# Notebook: Nanobody Substitutions Against a Winged Helix-Turn-Helix Domain

The target is a winged helix-turn-helix domain-containing protein from Actinomycetes; the sequence shown may be one domain of it. The binder is a nanobody. Residues are numbered sequentially along each chain as shown.

Target sequence: RIRGHRPRRFAWRGKRELELTRTEFELLELLARNAGIVLDHSTIYDRIWGYDFGPGSKNLAVYVGYLRRKLDEPGAPQLIHTVRGVGYVLRED

Starting nanobody: EVQLVESGGGLVQAGGSLRLSCAASGRISSSTDTGWFRQAPGKERTFVARILNRRGRTYYADSVKGRFTISRDNAKNTVYLQMNSLKPEDTAIYYCAAFVSVLGLEILVYWGQGTQVTVSS

The predicted pose of the binder on its target:
């Protein structure tokens, strides 16, 4: 209801605040709400961009790459896993 | 998906008490915790209190420990912040917030509109 007044979106890994763009934040939220469940490319495209750009698009992979780098910590496990040909899942390794 | 509506703010004298309510509507999620932040004039929003959805464990900012109590009524889908021994320094807009906590991540996904608390000396 109050458009333009939504406060800053916050995300942390442990004690480290993650500095995410809006798109990166929304992607992380989607994966986190569905932790342990593989989300396919079409579902993610539709939920994040409101459109499925089709199998040739690289938009999702680029944003997953950005998000992985921002989540990365020395000695910490990877959280976002690729399921080739299908999509992505947030889980423990 | 989760909509948060705060109520219970107002003007109170120092030493007084108020109880804030945060009613959640929309689809309920077991992965979502609820908490309170506050923003004093000209300052950033700061953490006040949080209650975990699954076990009801609570966490408090040091500045409010012993004076504020967060609680939940699952039947009403409502979280409360009981504020006792209020001080002028507690004057702020209080925001209810919803979190997703999983795999060492904490993601603040929703804020309410806020409710003003003013503590006069």
């Amino acid at each position: 209801r109050i458009r333009g007044h939504r406060p800053r979106r916050f995300a942390w890994r442990g004690k480290r605040e993650l500095e995410l763009t809006r798109t990166e934040f929304e992607l992380l939220e989607l994966l986190a709400r569905n932790a342990g469940i593989v989300l396919d490319h079409s579902t993610i495209y539709d939920r994040i961009w409101g459109y499925d750009f089709g199998p040739g698009s690289k938009n999702l992979a680029v944003y997953v790459g950005y998000l992985r780098r921002k989540l990365d910590e020395p000695g910490a496990p990877q959280l976002i896993h690729t399921v080739r040909g299908v999509g992505y899942v947030l889980r423990e390794d | 998906e989760v909509q948060l509506v705060e109520s219970g703010g107002g003007l109170v004298q120092a030493g007084g008490s108020l109880r804030l309510s945060c009613a959640a509507s929309g689809r309920i999620s077991s992965s979502t915790d609820t908490g309170w932040f506050r923003q004093a004039p000209g300052k950033e929003r700061t953490f006040v209190a949080r209650i975990l959805n699954r076990r009801g464990r609570t966490y408090y900012a040091d500045s409010v420990k012993g004076r504020f109590t967060i609680s939940r009524d699952n039947a009403k889908n409502t979280v409360y912040l009981q504020m006792n021994s209020l001080k002028p320094e507690d004057t702020a807009i209080y925001y209810c917030a919803a979190f997703v906590s999983v795999l060492g991540l904490e993601i603040l996904v929703y804020w309410g509109q806020g409710t003003q608390v003013t503590v006069s000396s």

## The site and the starting interface

Structures and binding effects here are all computed, judged in silico by a model's view of the interface; nothing is measured.

The target site joins a strand (Phe10 to Arg13), a helical face (Phe25, Leu28, Glu29, Ala32, Arg33) and a patch near the C-terminus (Leu79, Leu90, Arg91, Glu92). It is largely greasy, with charged residues around it.

The nanobody covers it mainly with CDR3. Binder Val100 and Val102 sit on target Ala32, Leu103 meets Leu90 to Glu92, and Leu105 lies against Arg13, Leu79 and Leu90. Binder Gly104, Glu106 and Leu108 make backbone-to-backbone hydrogen bonds with target Gly14, Trp12 and Phe10. Ile107 contacts Phe25, Leu28 and Glu29, and Val109 also touches Glu29. Framework Trp111 covers Phe10. This design is the first baseline.

## Trial 1: G104E/L105Y/V109E

The triple substitution G104E/L105Y/V109E is predicted to impair binding severely, so the baseline stays. In the baseline, binder Gly104 bonds through its backbone to target Gly14, Leu105 fills a greasy patch, and Val109 rests on Glu29. The model finds no reliable placement for the variant, so its contacts cannot be compared. One plausible factor is charge: Glu109 would bring a second negative group towards target Glu29. The trial does not separate the three changes.

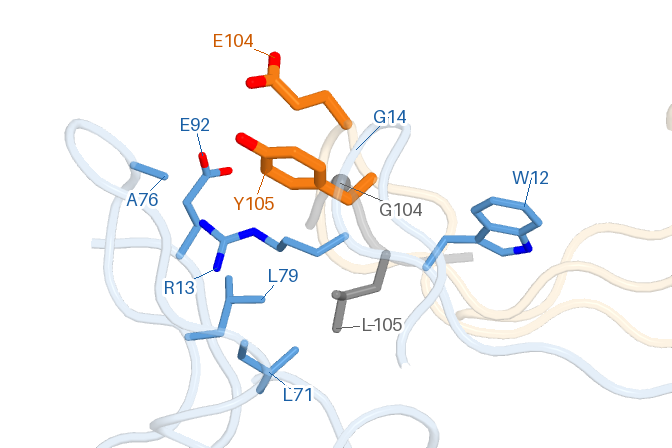
G104E and L105Y in close-up, old side chains gray, new ones orange, and target residues including Trp12, Arg13, Gly14 and Leu79 blue. In every panel, a dashed line is a polar contact in that particular model; a bond that most other predictions lack is treated as absent in the text.

## Trial 2: V100I/L105F/L108N

V100I/L105F/L108N leaves predicted binding about level with the baseline, which is kept. Ile100 still touches target Arg33 but no longer Ala32. Phe105 keeps the contacts of Leu105 and adds Leu18 and Leu71. Asn108 retains both the backbone pairing and the side-chain contact with Phe10. Perhaps the wider greasy contact of Phe105 is offset by placing a polar Asn against aromatic Phe10, but the trial cannot separate these effects.

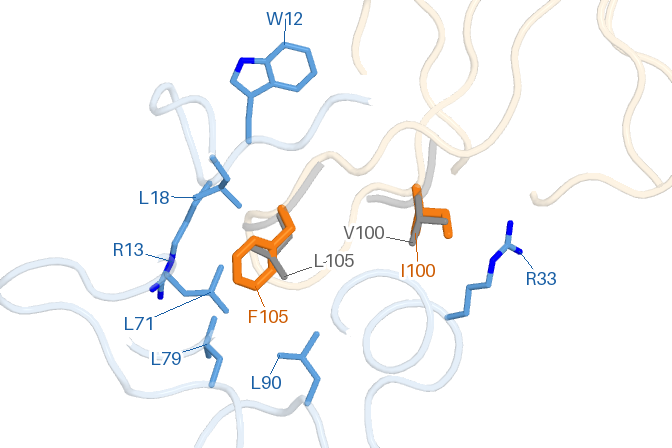
V100I and L105F in close-up, with target residues including Arg13, Leu18, Arg33, Leu71 and Leu79.

## Trial 3: V100R

The single substitution V100R is predicted to improve binding clearly, and it becomes the new baseline. Val100, early in CDR3, only lies against target Ala32 and Arg33. Arg100 keeps both contacts and adds a salt bridge with Glu29. The likely reason is that a positive side chain suits this negative helix residue. Elsewhere, binder Phe47 and Arg50 now rest on Trp12, and the Arg50 side chain hydrogen-bonds to the backbone of Gly14.

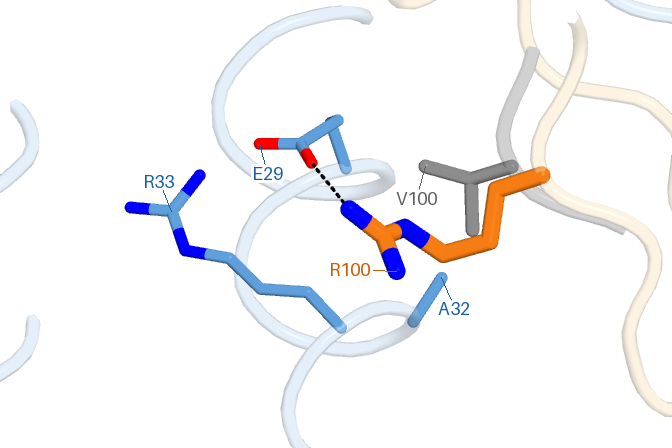
V100R in close-up, with target residues Glu29, Ala32 and Arg33.

## Trial 4: L103R/E106F/V109Y

Against the Arg100 baseline, L103R/E106F/V109Y is predicted to impair binding severely and is not carried forward. Arg103 forms a salt bridge with target Glu92 but gives up Leu103's contacts with Leu90 and Arg91. Phe106 keeps its contacts with Trp12, and Tyr109 still touches Glu29. The binder as a whole shifts, however: Phe37 leaves Phe10, while Phe47 and Arg50 leave Trp12. The new charge pair probably does not repay the lost greasy contact, though no single substitution can be blamed.

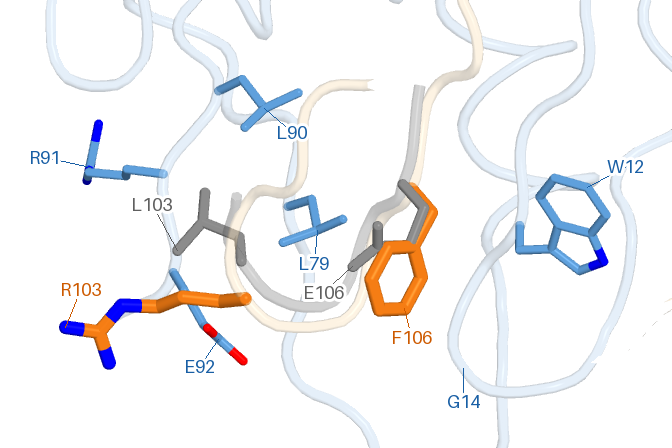
L103R and E106F in close-up, with target residues including Trp12, Leu90, Arg91 and Glu92.

## Trial 5: Y59F/L105N/L108E

Y59F/L105N/L108E is predicted to impair binding clearly, and the baseline holds. The model now docks the nanobody differently. Phe59, in CDR2, touches target Gly36 instead of Lys15. Asn105 exchanges its greasy neighbours for Arg68, Gln78 and Thr82, and Glu108 forms a salt bridge with Arg84. A likely factor is that polar Asn105 and charged Glu108 no longer suit the greasy surfaces that the two leucines covered. The individual shares remain unknown.

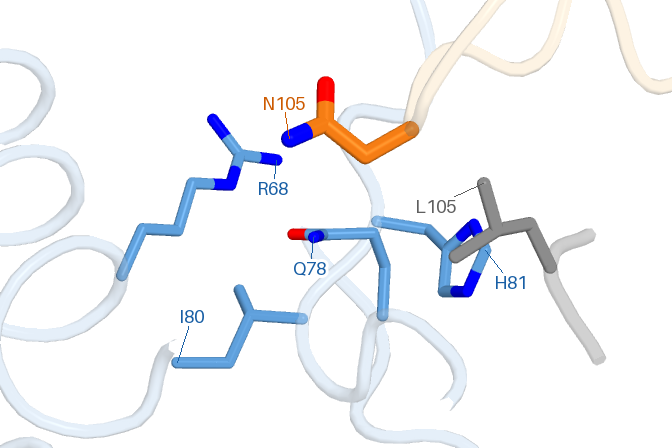
L105N in close-up, the old binder laid onto the new pose, with target residues Arg68, Gln78, Ile80 and His81.

## Trial 6: L103F

L103F alone leaves predicted binding about unchanged, so the baseline stays. Leu103 touches target Leu90, Arg91 and Glu92; Phe103 keeps all of these and extends to Ala35 and Leu79. Binder Glu44 also gains a salt bridge with Arg8, while Trp111 loses its contact with that residue. Both side chains are greasy, which may be why the exchange is tolerated. The added contacts bring no predicted gain, and the structure does not show why.

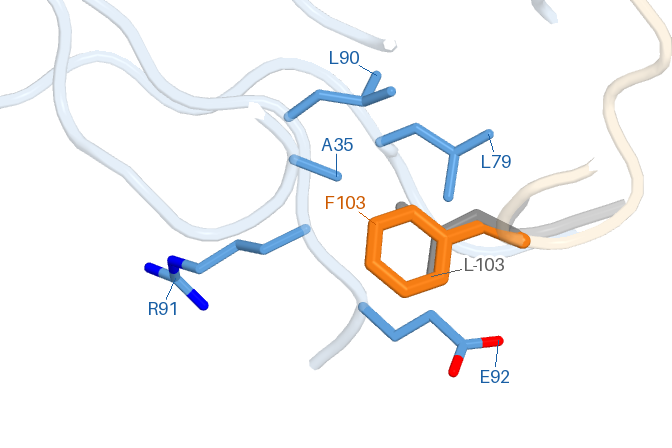
L103F in close-up, with target residues Ala35, Leu79, Leu90, Arg91 and Glu92.

## Trial 7: R50I/L105I

R50I/L105I is predicted to impair binding clearly and is dropped. Arg50, in CDR2, covers target Trp12 and bonds to the backbone of Gly14; Ile50 has no lasting contact. Ile105 remains in greasy surroundings, leaving Arg13 but gaining Leu28 and Leu71. Phe47 also leaves Trp12, and Tyr59 leaves Lys15. The loss of Arg50's polar reach is the likelier cause, since Ile cannot make that hydrogen bond, but the pair is not separated here.

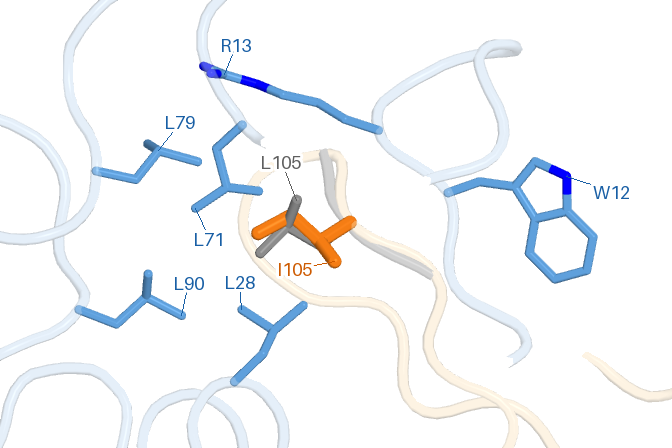
L105I in close-up, with target residues including Arg13, Leu28, Leu71, Leu79 and Leu90.

## Trial 8: Y59F/R100G

Y59F/R100G is predicted to impair binding severely, leaving the baseline in place. Phe59 still rests on target Lys15, as Tyr59 does. Gly100, by contrast, has no lasting contact, so the salt bridge with Glu29 and the coverage of Ala32 and Arg33 all go. The contacts point to the missing Arg100 side chain as the main cause, although the two substitutions are tested together.

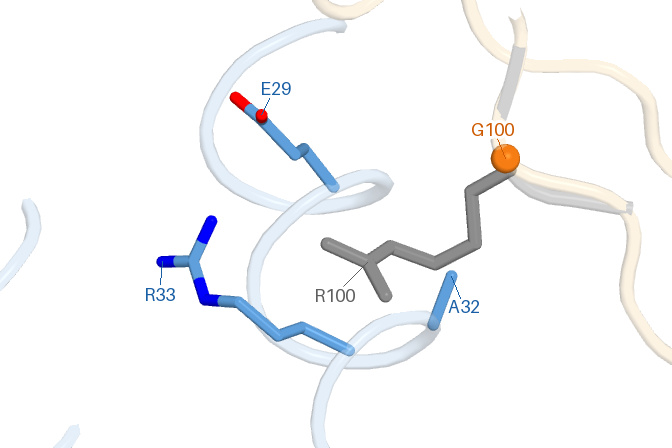
R100G in close-up, with target residues Glu29, Ala32 and Arg33.

## Trial 9: G104Y/L105Q

G104Y/L105Q is predicted to impair binding severely, and the baseline is retained. Gly104 pairs with the backbone of target Gly14, and Leu105 covers Arg13, Leu79 and Leu90. The variant has no dependable docking, so there are no contacts to read for it. Bulk at Tyr104 and polarity at Gln105 are both reasonable suspects, and the trial cannot choose between them.

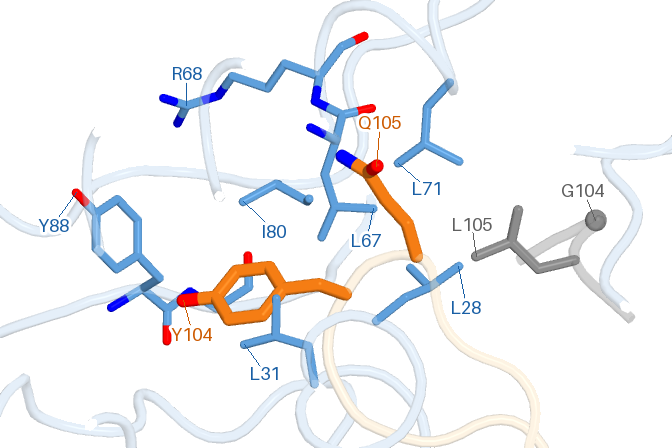
G104Y and L105Q in close-up, the variant laid onto the earlier design's pose, with target residues including Leu28, Arg68, Leu71 and Tyr88.

## Trial 10: E106V

E106V alone is predicted to impair binding clearly, so Glu106 stays in the baseline. Val106 keeps both the backbone pairing and the side-chain contact with target Trp12. The change appears elsewhere: the binder shifts, Phe47 and Arg50 leave Trp12, and Phe37 leaves Phe10, while Arg45 gains Phe10 and Leu108 gains Trp12. The loss probably reflects this wider rearrangement, because the local contacts survive.

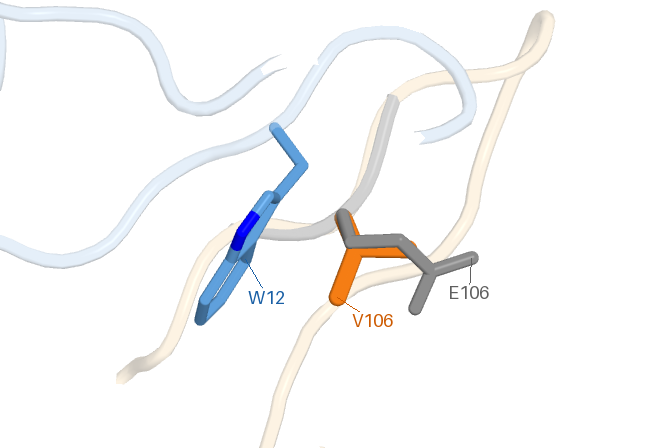
E106V in close-up, with target residue Trp12.

## Trial 11: Y59W/R100P/L105E

Y59W/R100P/L105E is predicted to impair binding severely and is not kept. In the baseline, Tyr59 touches target Lys15, Arg100 bridges to Glu29, and Leu105 lies on a greasy patch. No trustworthy arrangement emerges for the variant. Pro100 cannot supply the positive charge that pairs with Glu29, which may contribute; the trial leaves the shares of Trp59 and Glu105 open.

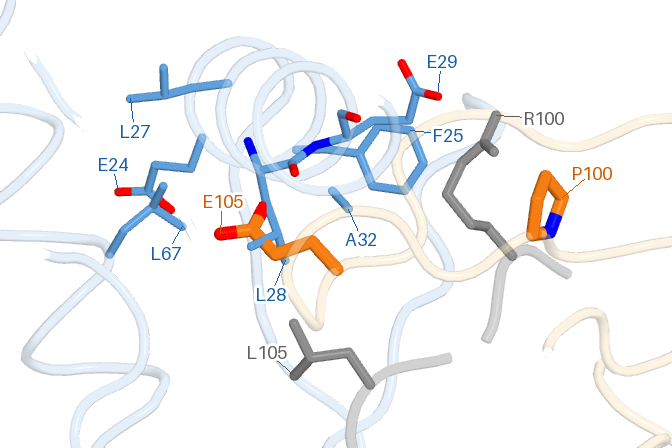
R100P and L105E in close-up, the variant laid onto the earlier design's pose, with target residues including Phe25, Leu28, Glu29 and Ala32.

## Trial 12: I107V/L108V

I107V/L108V is predicted to improve binding clearly, and both substitutions enter the baseline. Val107 touches target Phe25, Leu28 and Glu29, just as Ile107 does. Val108 keeps the backbone pairing and the side-chain contact with Phe10. Both positions stay greasy with slightly smaller side chains, but the contacts do not explain the gain or show which substitution matters more.

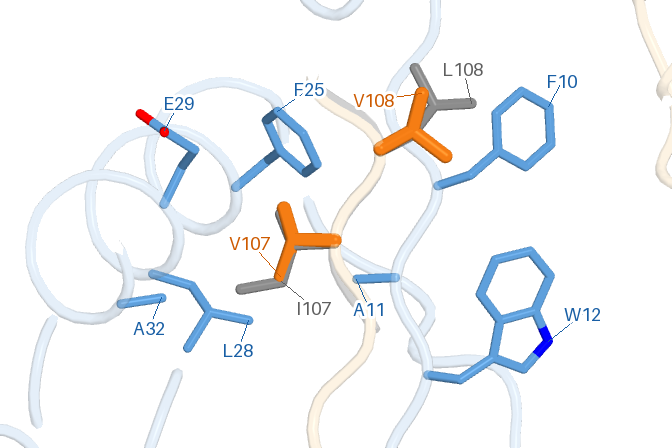
I107V and L108V in close-up, with target residues including Phe10, Phe25, Leu28 and Glu29.

## Trial 13: V108I/V109H

Against the updated baseline, V108I/V109H is predicted to impair binding severely, and Val stays at both positions. Ile108 preserves the contacts with target Phe10. His109 only grazes Glu29, where Val109 sits more firmly, and Arg100 loses its salt bridge with the same residue. Trp111 gains Pro7. The disturbance around Glu29 is the likeliest reason, though the effects of the two substitutions remain joined.

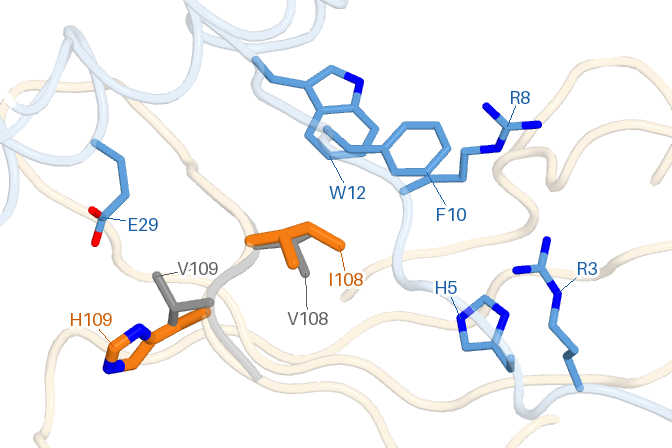
V108I and V109H in close-up, with target residues including Arg8, Phe10, Trp12 and Glu29.

## Trial 14: E106F/V107Y/Y110E

E106F/V107Y/Y110E is predicted to impair binding severely, so the baseline is unchanged. Phe106 keeps Trp12 and adds Gly14. Tyr107 holds target Phe25 and Glu29 but exchanges Leu28 for Ala11 and Ala32. Glu110 makes only marginal contact with Arg6. Meanwhile, Phe47 and Arg50 leave Trp12, and Arg100 loses its bridge to Glu29. The bulk of the new aromatic side chains may force these losses, but the trial does not isolate it.

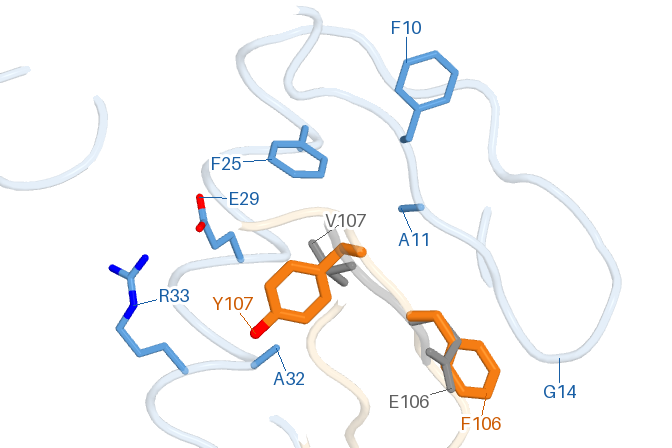
E106F and V107Y in close-up, with target residues including Phe10, Ala11, Phe25, Glu29 and Ala32.

## Trial 15: R50S/R100K/Y110L

R50S/R100K/Y110L is predicted to impair binding severely and is set aside. Ser50 loses Arg50's contacts with target Trp12 and Gly14. Lys100 keeps the positive charge but touches only Ala32, without the salt bridge to Glu29. Position 110 has no lasting contact before or after. Val109 moves from Glu29 to Arg33. The shorter Ser50 probably cannot reach as Arg50 does, but the loss may equally involve Lys100.

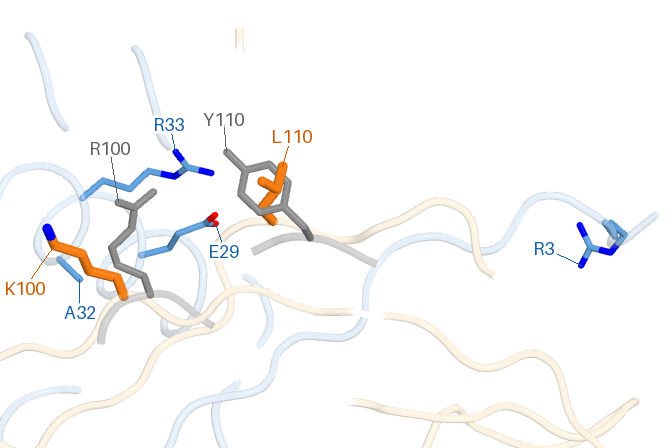
R100K and Y110L in close-up, with target residues Arg3, Glu29, Ala32 and Arg33.

## Trial 16: F99A/L105I/E106V

F99A/L105I/E106V is predicted to improve binding clearly and becomes the baseline. Ala99 gives up Phe99's contact with target Trp12. Ile105 keeps Arg13 and Leu79 and exchanges Leu90 for Leu28. Val106 retains both contacts with Trp12, and Val102 gains Ala35. Arg100 now also lies near Arg33, a like charge that should not help. The contacts do not settle the source of the gain; less bulk at position 99 may let the loop settle better.

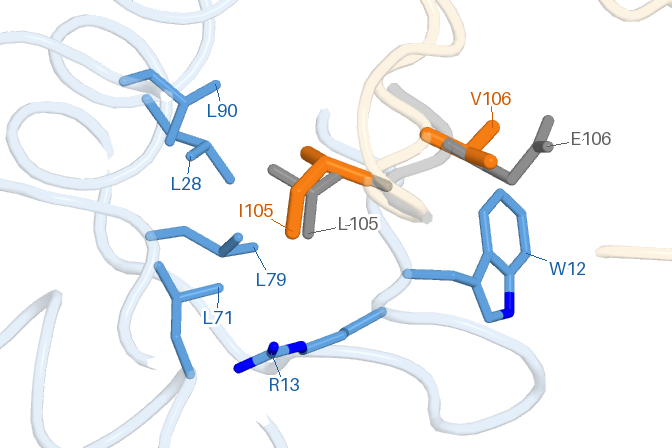
L105I and E106V in close-up, with target residues including Trp12, Arg13, Leu28, Leu79 and Leu90.

## The resulting design

The baseline after Trial 16 is the best design overall, predicted to bind far better than the start. It carries F99A/V100R/L105I/E106V/I107V/L108V, and its modelled interface is confident.

Final nanobody: EVQLVESGGGLVQAGGSLRLSCAASGRISSSTDTGWFRQAPGKERTFVARILNRRGRTYYADSVKGRFTISRDNAKNTVYLQMNSLKPEDTAIYYCAAARSVLGIVVVVYWGQGTQVTVSS

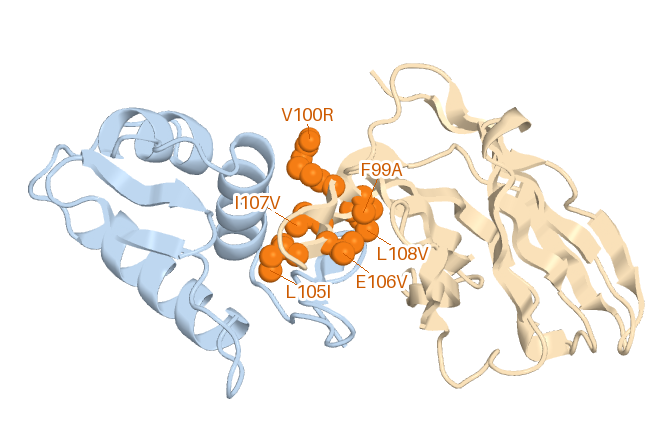
The whole final complex, target pale blue and binder pale orange, with the side chains that differ from the start as orange spheres.

## What this target wants from a binder

The predictions favor a mostly greasy CDR3 anchored by well-placed positive charge. At position 100, Arg suits target Glu29: it improves on Val when tested alone, while variants with Gly, Pro or Lys all fare worse, though always in company. Arg50 also looks worth keeping for its contacts with Trp12 and Gly14, since both trials that replace it lose ground.

Position 105 favors a greasy side chain. Leu, Ile and Phe all appear in designs that hold up, whereas every trial with Tyr, Asn, Gln or Glu there falls back, again in combination. Ile105 fails beside Ile50 but succeeds in the final set, so its partners matter. Position 103 accepts Leu or Phe about equally. Gly104 is best left alone, as both trials replacing it lose a reliable docking.

Val is favored at 107 and 108, beside Phe25 and Phe10, and Val109 is best kept next to Glu29. Position 106 depends on context: Val impairs predicted binding alone in an earlier baseline, yet belongs to the best design. Both trials with Phe106 do poorly.

The main things to avoid are polar or acidic side chains in the greasy centre, bulk at Gly104, and changes that pull Arg100 from Glu29 or Arg50 from Trp12. Retained backbone pairing alone is no assurance, since several weaker variants keep it.